# Interface swaps in a minibinder against an Elizabethkingia DUF3347 protein

The binder, a 92-residue miniprotein, covered a largely helical face of a DUF3347 domain-containing protein from Elizabethkingia. The helices of this face were rich in acidic side chains and also carried an arginine, while adjoining strands and loops supplied lysines and a small hydrophobic patch. All structures and outcomes here were computed, and none came from an assay.

Target sequence: MLQSTVDNVQTKKQTQTPFSVKEIISSYLSIKNALTKDDGEASAEAAKRLFETLENTNKDTLDQEKKSIFIDIYESMRENADHISTNAGNVEHQREHFALLSRDINDLTDSFGTADLKLYLDFCPMYNKQKGAVWISEKKEIINPYYGPKMSDCGSVKKEL

Starting binder sequence: MDLLEEIEEMDDDAYSYEDTKDSLREKMKRFIKFLRRVRDDPDLDQIERIKIVRIARRIYRRFRYYYDQYNDGGDEGLKRYLELIKELIEEL

Modelled complex:
Amino acid sequence: MLQSTVDNVQTKKQTQTPFSVKEIISSYLSIKNALTKDDGEASAEAAKRLFETLENTNKDTLDQEKKSIFIDIYESMRENADHISTNAGNVEHQREHFALLSRDINDLTDSFGTADLKLYLDFCPMYNKQKGAVWISEKKEIINPYYGPKMSDCGSVKKEL
Amino acid sequence: MDLLEEIEEMDDDAYSYEDTKDSLREKMKRFIKFLRRVRDDPDLDQIERIKIVRIARRIYRRFRYYYDQYNDGGDEGLKRYLELIKELIEEL
Repeated sequence: MLQSTVDNVQTKKQTQTPFSVKEIISSYLSIKNALTKDDGEASAEAAKRLFETLENTNKDTLDQEKKSIFIDIYESMRENADHISTNAGNVEHQREHFALLSRDINDLTDSFGTADLKLYLDFCPMYNKQKGAVWISEKKEIINPYYGPKMSDCGSVKKEL
Repeated sequence: MDLLEEIEEMDDDAYSYEDTKDSLREKMKRFIKFLRRVRDDPDLDQIERIKIVRIARRIYRRFRYYYDQYNDGGDEGLKRYLELIKELIEEL
């Protein structure tokens, strides 16, 4: 149970925030764009917004199958966003969780769509001891969030989402 | 943890876009063997199991996505592997 019985009327107003894939993706893209600039403070601020967006999402508007899928993805996104938001001083640690978050966002788009955003799934083969990592971008141009300015063009577009 | 580390490597492999239908089949077979090992492991603690199940569901969704991309409705072998994977995850 994600909510207690403290008082559903007080915590779930009649105009509660509906589920929004677009807000989740937009917050993620802000994290990505901060990391392309090695900006751990901006990355942490964007991750805090993502965390808050996730906490305020009304999952009750989803049918049961979609709700089950979202809950699995939600728990992972929340954990990774929390780690990014609390590690402004350690961009390397933020990037480790950003790689996992990027998989979460890819899973989200596969199940819930892209909210009419034009998005690209990118891949950098060098990151994570050459195991590689993906990220999602609103631009075709490769601007790598794992290496930032040091290797901003590392990677390739693997597919349009 | 050997099992957790192993499934994390399989998760990395599940996001490779160089797969063919044959390489996808081999990844599914490897994953089925792994899931059986997890199911049959008497020493797996509950916290580790929860983490493995979460990652396993993510791998399944990735394989399902690729199956839909490669298959216009005709590959019963891959479909059977997907069904088995889903059943094994539910047994964990």

Each trial made one or more swaps in the working design, the best binder up to that point, and was compared with it.

## Trial 1: p.Leu3Phe

Leu3, in binder helix 1, had no stable contact with the target. If p.Leu3Phe was introduced, the prediction ran, the target would find an essentially unchanged partner. Phenylalanine made no lasting contact either. Although binder Arg57 and Arg61 lost their salt bridges to target Asp72, no cost was apparent. The swap was not retained.

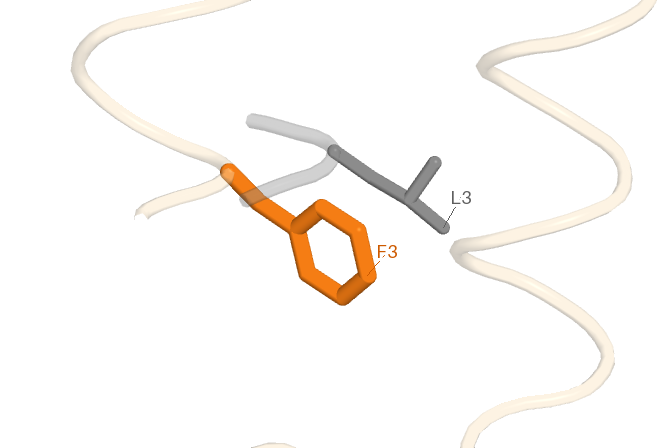
The p.Leu3Phe site, with the old side chain gray and the new one orange; target residues, blue in other close-ups, are too distant to appear. The close-ups each come from a single predicted structure, whose polar contacts are dashed; the text follows the consensus of the predictions, so the two can differ.

## Trial 2: p.Arg54Tyr, p.Arg61Glu and p.Tyr65Leu

In binder helix 3, Arg54 formed a salt bridge with target Glu79, and Arg61 with target Asp72 and Asp107. Binder Tyr65 rested against target Asp110 and hydrogen-bonded to target Lys159. Once these swaps were in the sequence, predicted affinity was lower. The variant could not be placed reliably. Glutamate between target aspartates was a plausible liability, but its effect was not isolated.

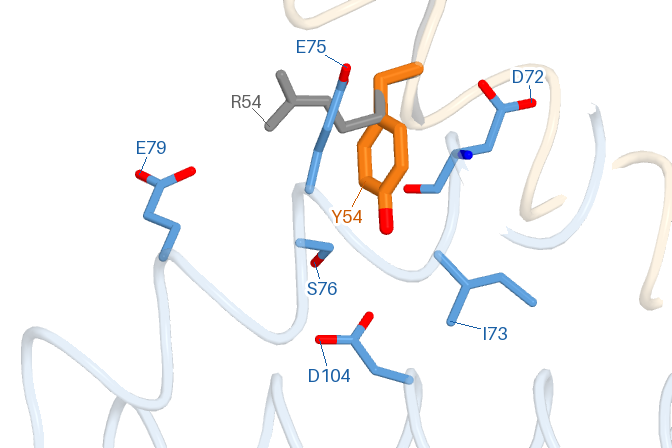
The p.Arg54Tyr swap, overlaid on the earlier pose, near target Asp72, Ser76 and Glu79.

## Trial 3: p.Asp11Glu and p.Tyr15Gln

In binder helix 1, Asp11 paired with target Arg103. Binder Tyr15 lay against that arginine and hydrogen-bonded to its backbone and to target Asp107. With both swaps in place, the binder underperformed the working design in predicted binding. Its position was uncertain, so no new contacts could explain the loss.

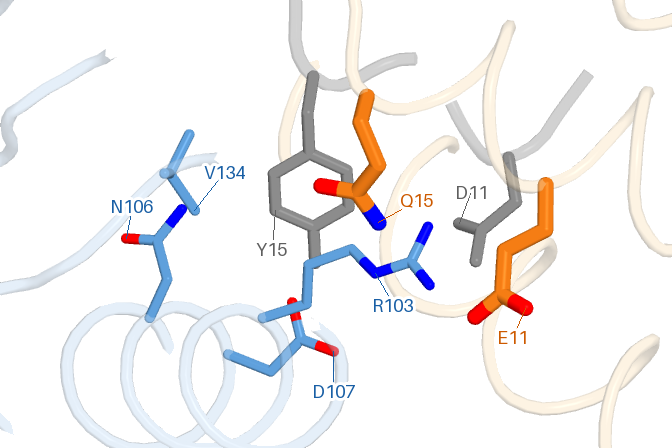
The p.Asp11Glu and p.Tyr15Gln swaps beside target Arg103, Asn106, Asp107 and Val134.

## Trial 4: p.Arg58Leu and p.Arg61Gln

Arg58, in binder helix 3, paired with target Asp104 and touched target Asp107, although it sat near the like-charged target Arg103. Binder Arg61 spanned target Asp72 and Asp107. Built from the working design, this variant was the weaker predicted binder. No dependable binding geometry emerged. Removing positive charges opposite an acidic surface probably cost more than any relief from repulsion.

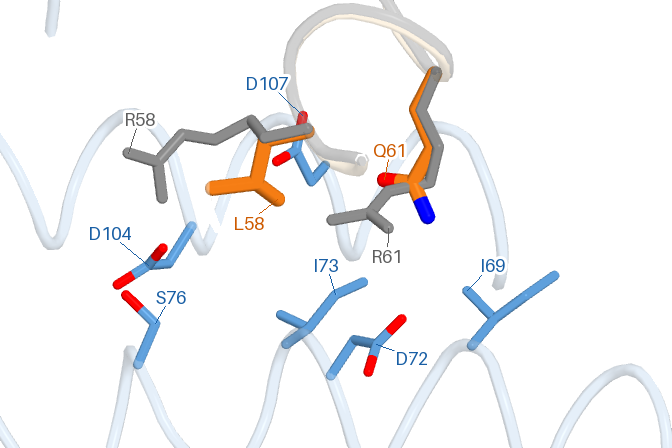
The p.Arg58Leu and p.Arg61Gln swaps, overlaid on the earlier pose, facing target Asp72, Asp104 and Asp107.

## Trial 5: p.Arg62Lys

Arg62, in binder helix 3, formed salt bridges with target Asp107 and Asp110. If the binder carried p.Arg62Lys, the target was expected to find it a looser partner. The modelled arrangement was unreliable. Charge was conserved, so this design may have needed arginine's broad guanidinium group to reach both aspartates.

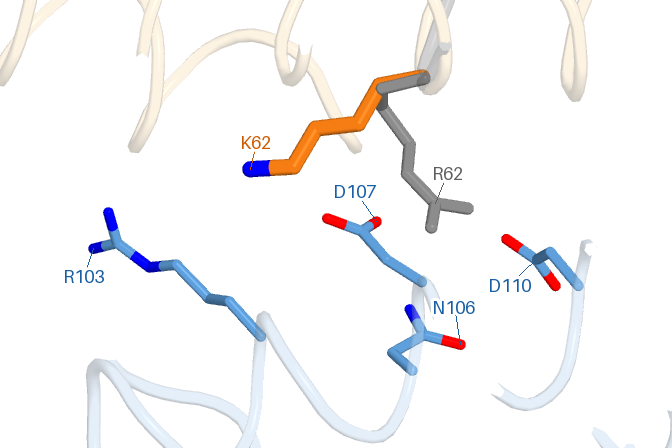
The p.Arg62Lys swap, overlaid on the earlier pose, near target Asn106, Asp107 and Asp110.

## Trial 6: p.Asp12Asn

Asp12, in binder helix 1, formed a salt bridge with target Arg103. Once p.Asp12Asn was in the sequence, computed affinity was about the same, and the swap was set aside. Asparagine lay against target Arg103 and hydrogen-bonded to it and to the backbone of target Lys131 and Gly132. These bonds may have offset the loss of the salt bridge and of the bond from binder Tyr15 to the target backbone.

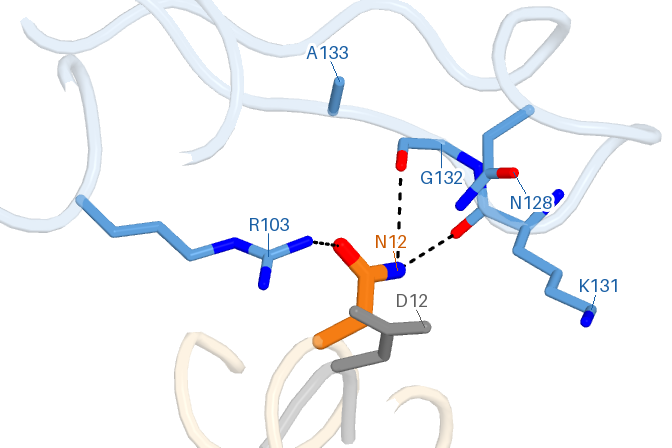
The p.Asp12Asn swap beside target Arg103, Lys131 and Gly132.

## Trial 7: p.Thr20Ser, p.Tyr65Lys and p.Gln69Glu

Binder Tyr65 contacted target Asp110 and Lys159, whereas binder Thr20, in a loop, and Gln69, in helix 3, had no regular partners. With these swaps in place, the binder was predicted to outperform the working design, and all three were carried forward.

Binder Lys65 stayed against target Asp110, binder Glu69 gained a salt bridge to target Lys159, and the new serine remained unengaged. Binder Tyr15 and Arg62 lost their bonds to target Asp107. Better charge matching along helix 3 was a likely benefit, though no single swap could be credited.

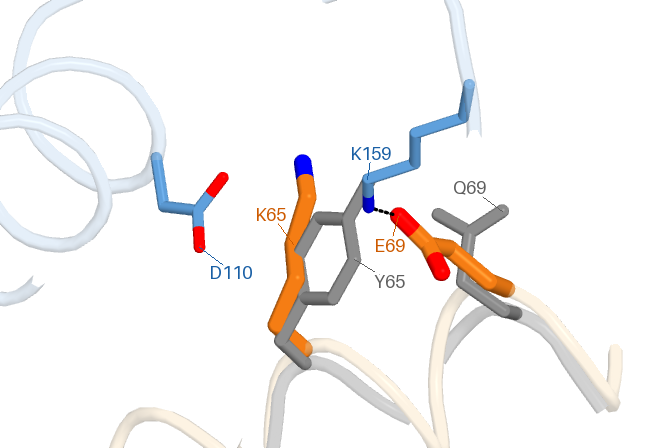
The p.Tyr65Lys and p.Gln69Glu swaps opposite target Asp110 and Lys159.

## Trial 8: p.Tyr15Leu

Binder Tyr15 now rested on target Arg103 and Asn106. The p.Tyr15Leu variant was modelled as a weaker binder than the working design. Leucine touched target Arg103 and Val134, the binder shifted, and its Tyr17 lost contact with target Leu121 and Val134. The flat aromatic ring probably seated helix 1 better than a branched side chain did.

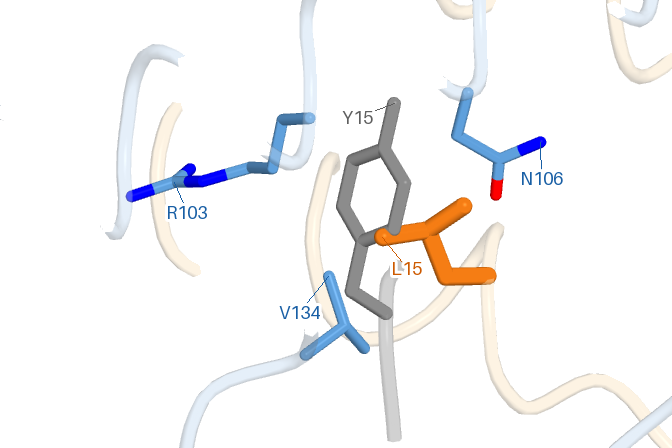
The p.Tyr15Leu swap among target Arg103, Asn106 and Val134.

## Trial 9: p.Tyr15Leu and p.Tyr17Lys

Binder Tyr15 covered target Arg103 and Asn106, and Tyr17, in the following binder loop, met target Leu121, Val134 and Lys158. If both swaps were made, the target was predicted to find a looser partner. Leucine only grazed the surface, and lysine found no stable contact. Lost aromatic packing was a plausible cause, although p.Tyr15Leu had been unfavorable alone.

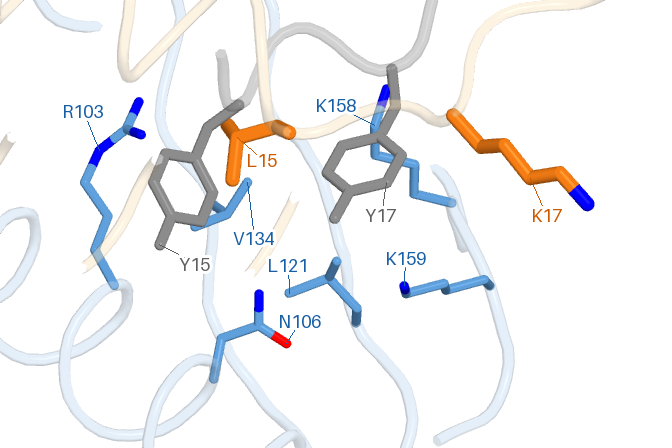
The p.Tyr15Leu and p.Tyr17Lys swaps near target Arg103, Leu121, Val134 and Lys158.

## Trial 10: p.Arg57Lys and p.Lys65Gln

In binder helix 3, Arg57 paired with target Asp72, and Lys65 leaned on target Asp110. Once both swaps were present, predicted affinity was essentially unchanged, and neither was kept. The new lysine preserved the salt bridge, and glutamine hydrogen-bonded to target Asn106 and Asp110. Binder Arg62 lost its bridge to target Asp110, so gains and losses may have cancelled.

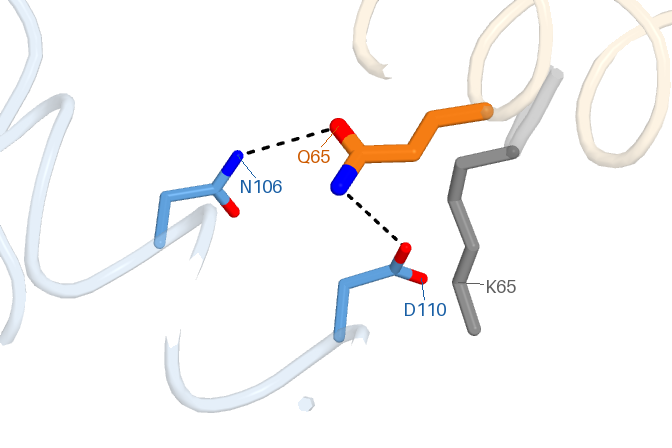
The p.Lys65Gln swap beside target Asn106 and Asp110.

## Trial 11: p.Glu18Asn, p.Arg61Glu and p.Lys65Leu

Glu18, in a binder loop, brushed target Phe123 and Pro125. Binder Arg61 bridged target Asp72 and Asp107, and binder Lys65 touched target Asp110. With these swaps in place, the binder fell far below the working design in computed binding. No trustworthy complex was obtained. As in trial 2, charge reversal at binder position 61 was a reasonable but unproven explanation.

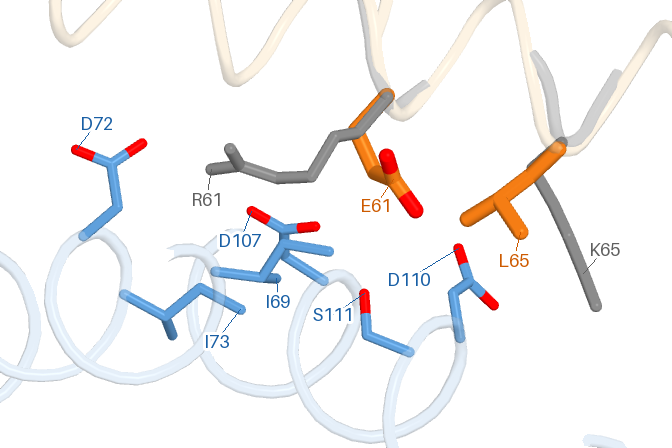
The p.Arg61Glu and p.Lys65Leu swaps, overlaid on the earlier pose, near target Asp72, Asp107 and Asp110.

## Trial 12: p.Glu9Tyr and p.Arg61His

Glu9, in binder helix 1, paired with target Lys131, and binder Arg61 with target Asp72 and Asp107. Built from the working design, the variant was by far the weaker predicted binder. Its placement was unresolved. Tyrosine is uncharged and histidine is shorter than arginine and mostly neutral, so salt bridges were probably lost from both helices.

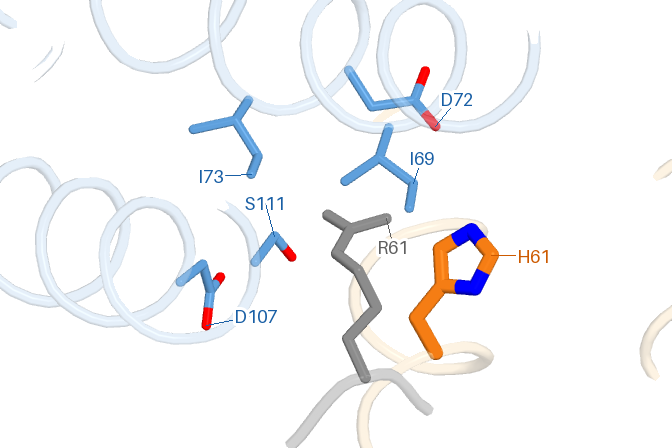
The p.Arg61His swap near target Ile69, Asp72 and Asp107.

## Trial 13: p.Asp11Glu and p.Asp12Phe

Both binder aspartates paired with target Arg103, and Asp12 also bridged to target Lys131 and hydrogen-bonded to target Asn128. If these swaps were introduced, the target was expected to find a much looser partner. New contacts could not be assigned with confidence. A bulky nonpolar ring may have suited this polar site poorly, but the glutamate could also have been responsible.

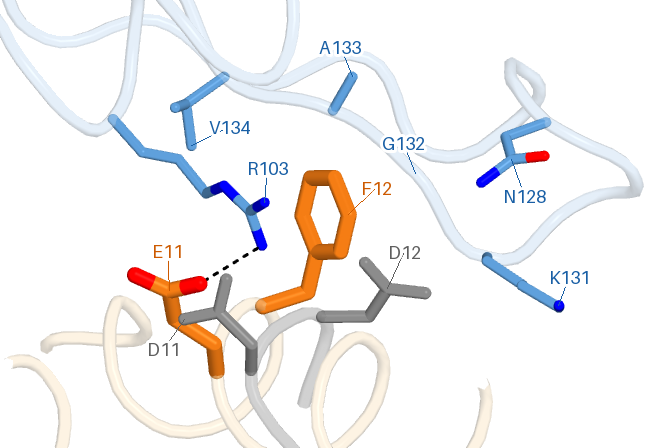
The p.Asp11Glu and p.Asp12Phe swaps near target Arg103, Asn128 and Lys131.

## Trial 14: p.Asp12Asn

Binder Asp12 still engaged target Arg103, Asn128 and Lys131. Once p.Asp12Asn was in this sequence, predicted affinity was higher, and the swap joined the working design.

Asparagine again hydrogen-bonded to target Arg103 and the backbone of target Lys131 and Gly132. Binder Arg58 gained contact with target Asp107, while binder Tyr17 lost its packing. An amide can donate as well as accept hydrogen bonds, which may suit this target loop. Given the neutral result in trial 6, the benefit appeared to depend on the swaps adopted in trial 7.

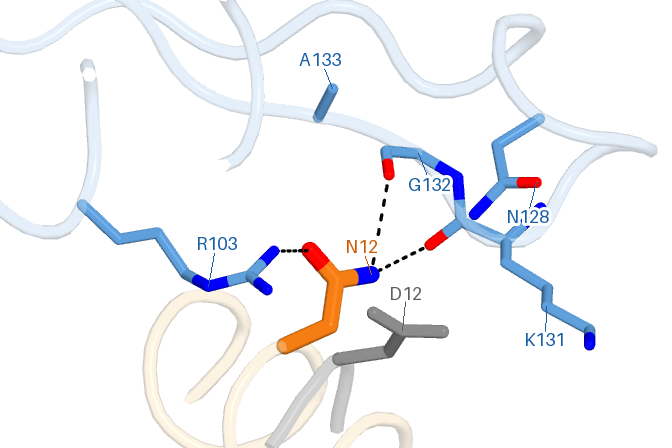
The p.Asp12Asn swap with target Arg103, Asn128, Lys131 and Gly132.

## Trial 15: p.Glu5Asp and p.Arg62Lys

Glu5, in binder helix 1, had no persistent target contact. Binder Arg62 hydrogen-bonded to target Asn106 and paired with target Asp110, but lay near the positive target Lys159. With both swaps in place, the binder outperformed the working design in predicted binding, and both were retained.

The new aspartate stayed unengaged. Lysine kept the favorable bonds without the close approach to target Lys159, which may have eased repulsion. Unlike in trial 5, the arginine had no bridge to target Asp107 to lose. This could explain the different outcome, though a contribution from p.Glu5Asp was not excluded.

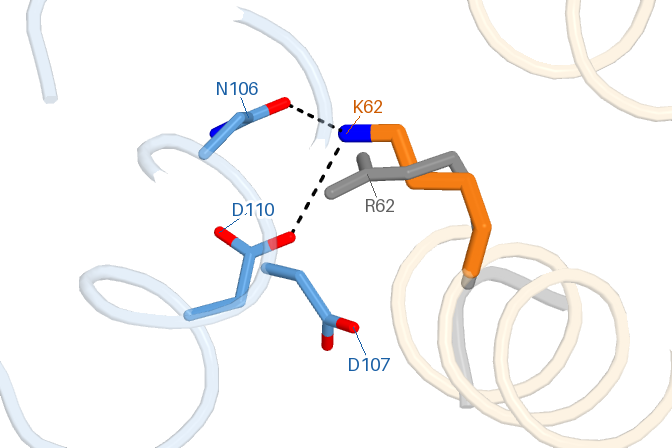
The p.Arg62Lys swap beside target Asn106, Asp107 and Asp110.

## Trial 16: p.Asp11Glu

Binder Asp11 lay against target Arg103 and formed a salt bridge with it. The p.Asp11Glu variant was computed to be a far weaker binder than the working design. Glutamate kept those interactions, but binder Glu8 lost its bridge to target Arg103, and binder Ser16 left target Phe123. The extra methylene group may have disturbed the fit of helix 1.

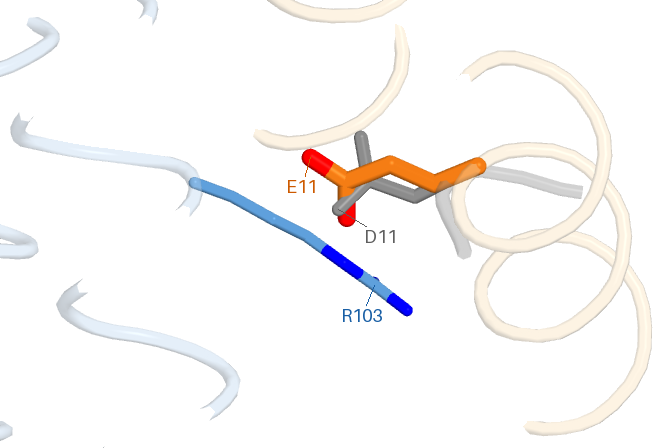
The p.Asp11Glu swap beside target Arg103.

## Trial 17: p.Asp11Glu, p.Lys51Glu and p.Arg64Lys

Binder Asp11 engaged target Arg103, while Lys51 and Arg64, in binder helix 3, had no consistent target partners. If all three swaps were made, the target was predicted to find a much looser partner. Binder Glu11 kept the salt bridge, and the other new residues stayed unengaged. The contacts of binder Glu8 and Ser16 were lost again, suggesting that p.Asp11Glu was sufficient to explain the decline.

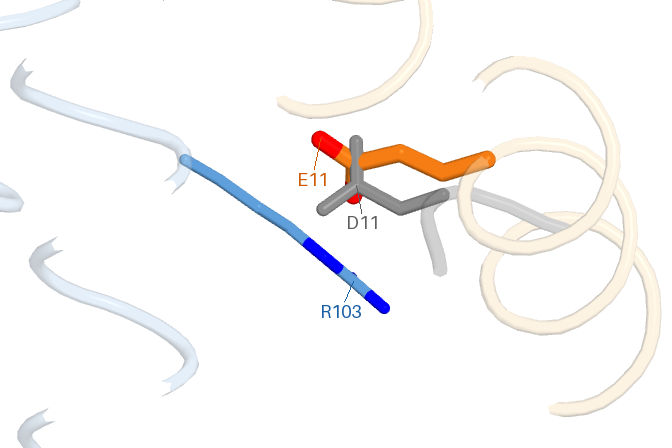
The p.Asp11Glu swap of this variant, with target Arg103.

## Trial 18: p.Tyr15Leu, p.Ser16Ile and p.Lys27Val

In binder helix 1, Tyr15 covered target Arg103, Asn106 and Val134, and Ser16 touched target Phe123. Lys27, in binder helix 2, made no stable target contact. Once these swaps were in the sequence, modelled affinity was lower.

Leucine and isoleucine kept the old contacts, leucine also reached target Leu121, and valine remained unengaged. Binder Glu18 and Asp19 gained salt bridges to target Lys159 and Lys158, respectively, but binder Glu8 and Asn12 lost their hold on target Arg103. The decline was consistent with the earlier losses of the tyrosine ring, though the swaps were not separated here.

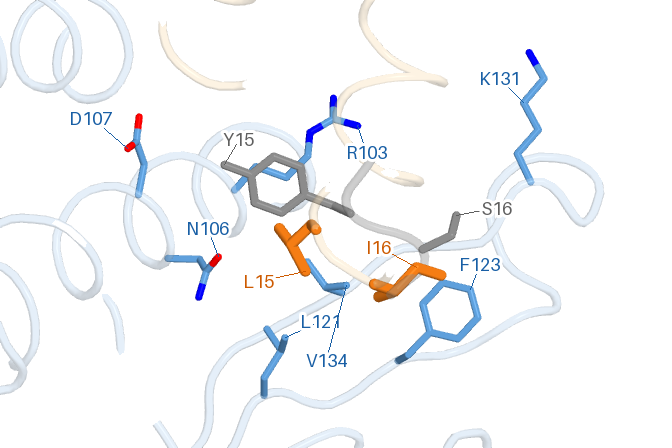
The p.Tyr15Leu and p.Ser16Ile swaps among target Arg103, Leu121, Phe123 and Val134.

## The final design and what the target favored

The best design came from trial 15 and was predicted to bind far better than the start, with a confidently modelled interface. It carried p.Glu5Asp, p.Asp12Asn, p.Thr20Ser, p.Arg62Lys, p.Tyr65Lys and p.Gln69Glu.

Final binder sequence: MDLLDEIEEMDNDAYSYEDSKDSLREKMKRFIKFLRRVRDDPDLDQIERIKIVRIARRIYRKFRKYYDEYNDGGDEGLKRYLELIKELIEEL

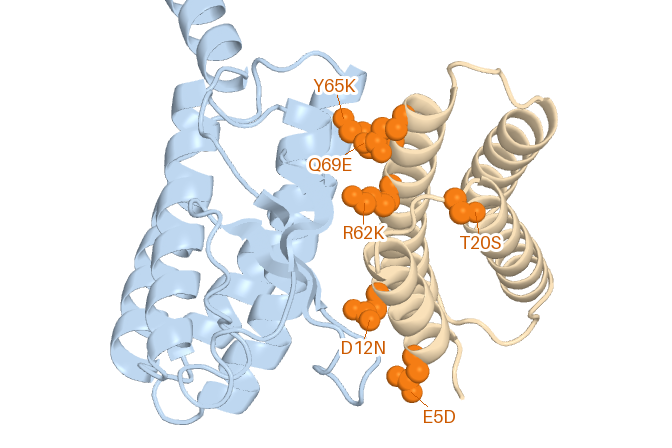
The final complex, with the target pale blue, the binder pale orange and side chains that differ from the start as orange spheres.

On binder helix 1, the predictions favored a close fit around target Arg103: a short acid at position 11, tyrosine at 15 and, in the later background, asparagine at 12 to reach the target loop backbone. Binder Glu8 and Glu9 added salt bridges to target Arg103 and Lys131, respectively.

On binder helix 3, they favored positive side chains at 57, 58, 61 and 62, facing target Asp72, Asp104, Asp107 and Asp110, with glutamate at binder position 69 opposite target Lys159. Lysine at binder position 57 and glutamine at 65 were tolerated together, whereas the choice between lysine and arginine at 62 depended on context.

The predictions argued against lengthening binder Asp11 or exchanging binder Tyr15 for leucine. Every variant lacking binder Arg61 also fared worse, although each carried other swaps as well.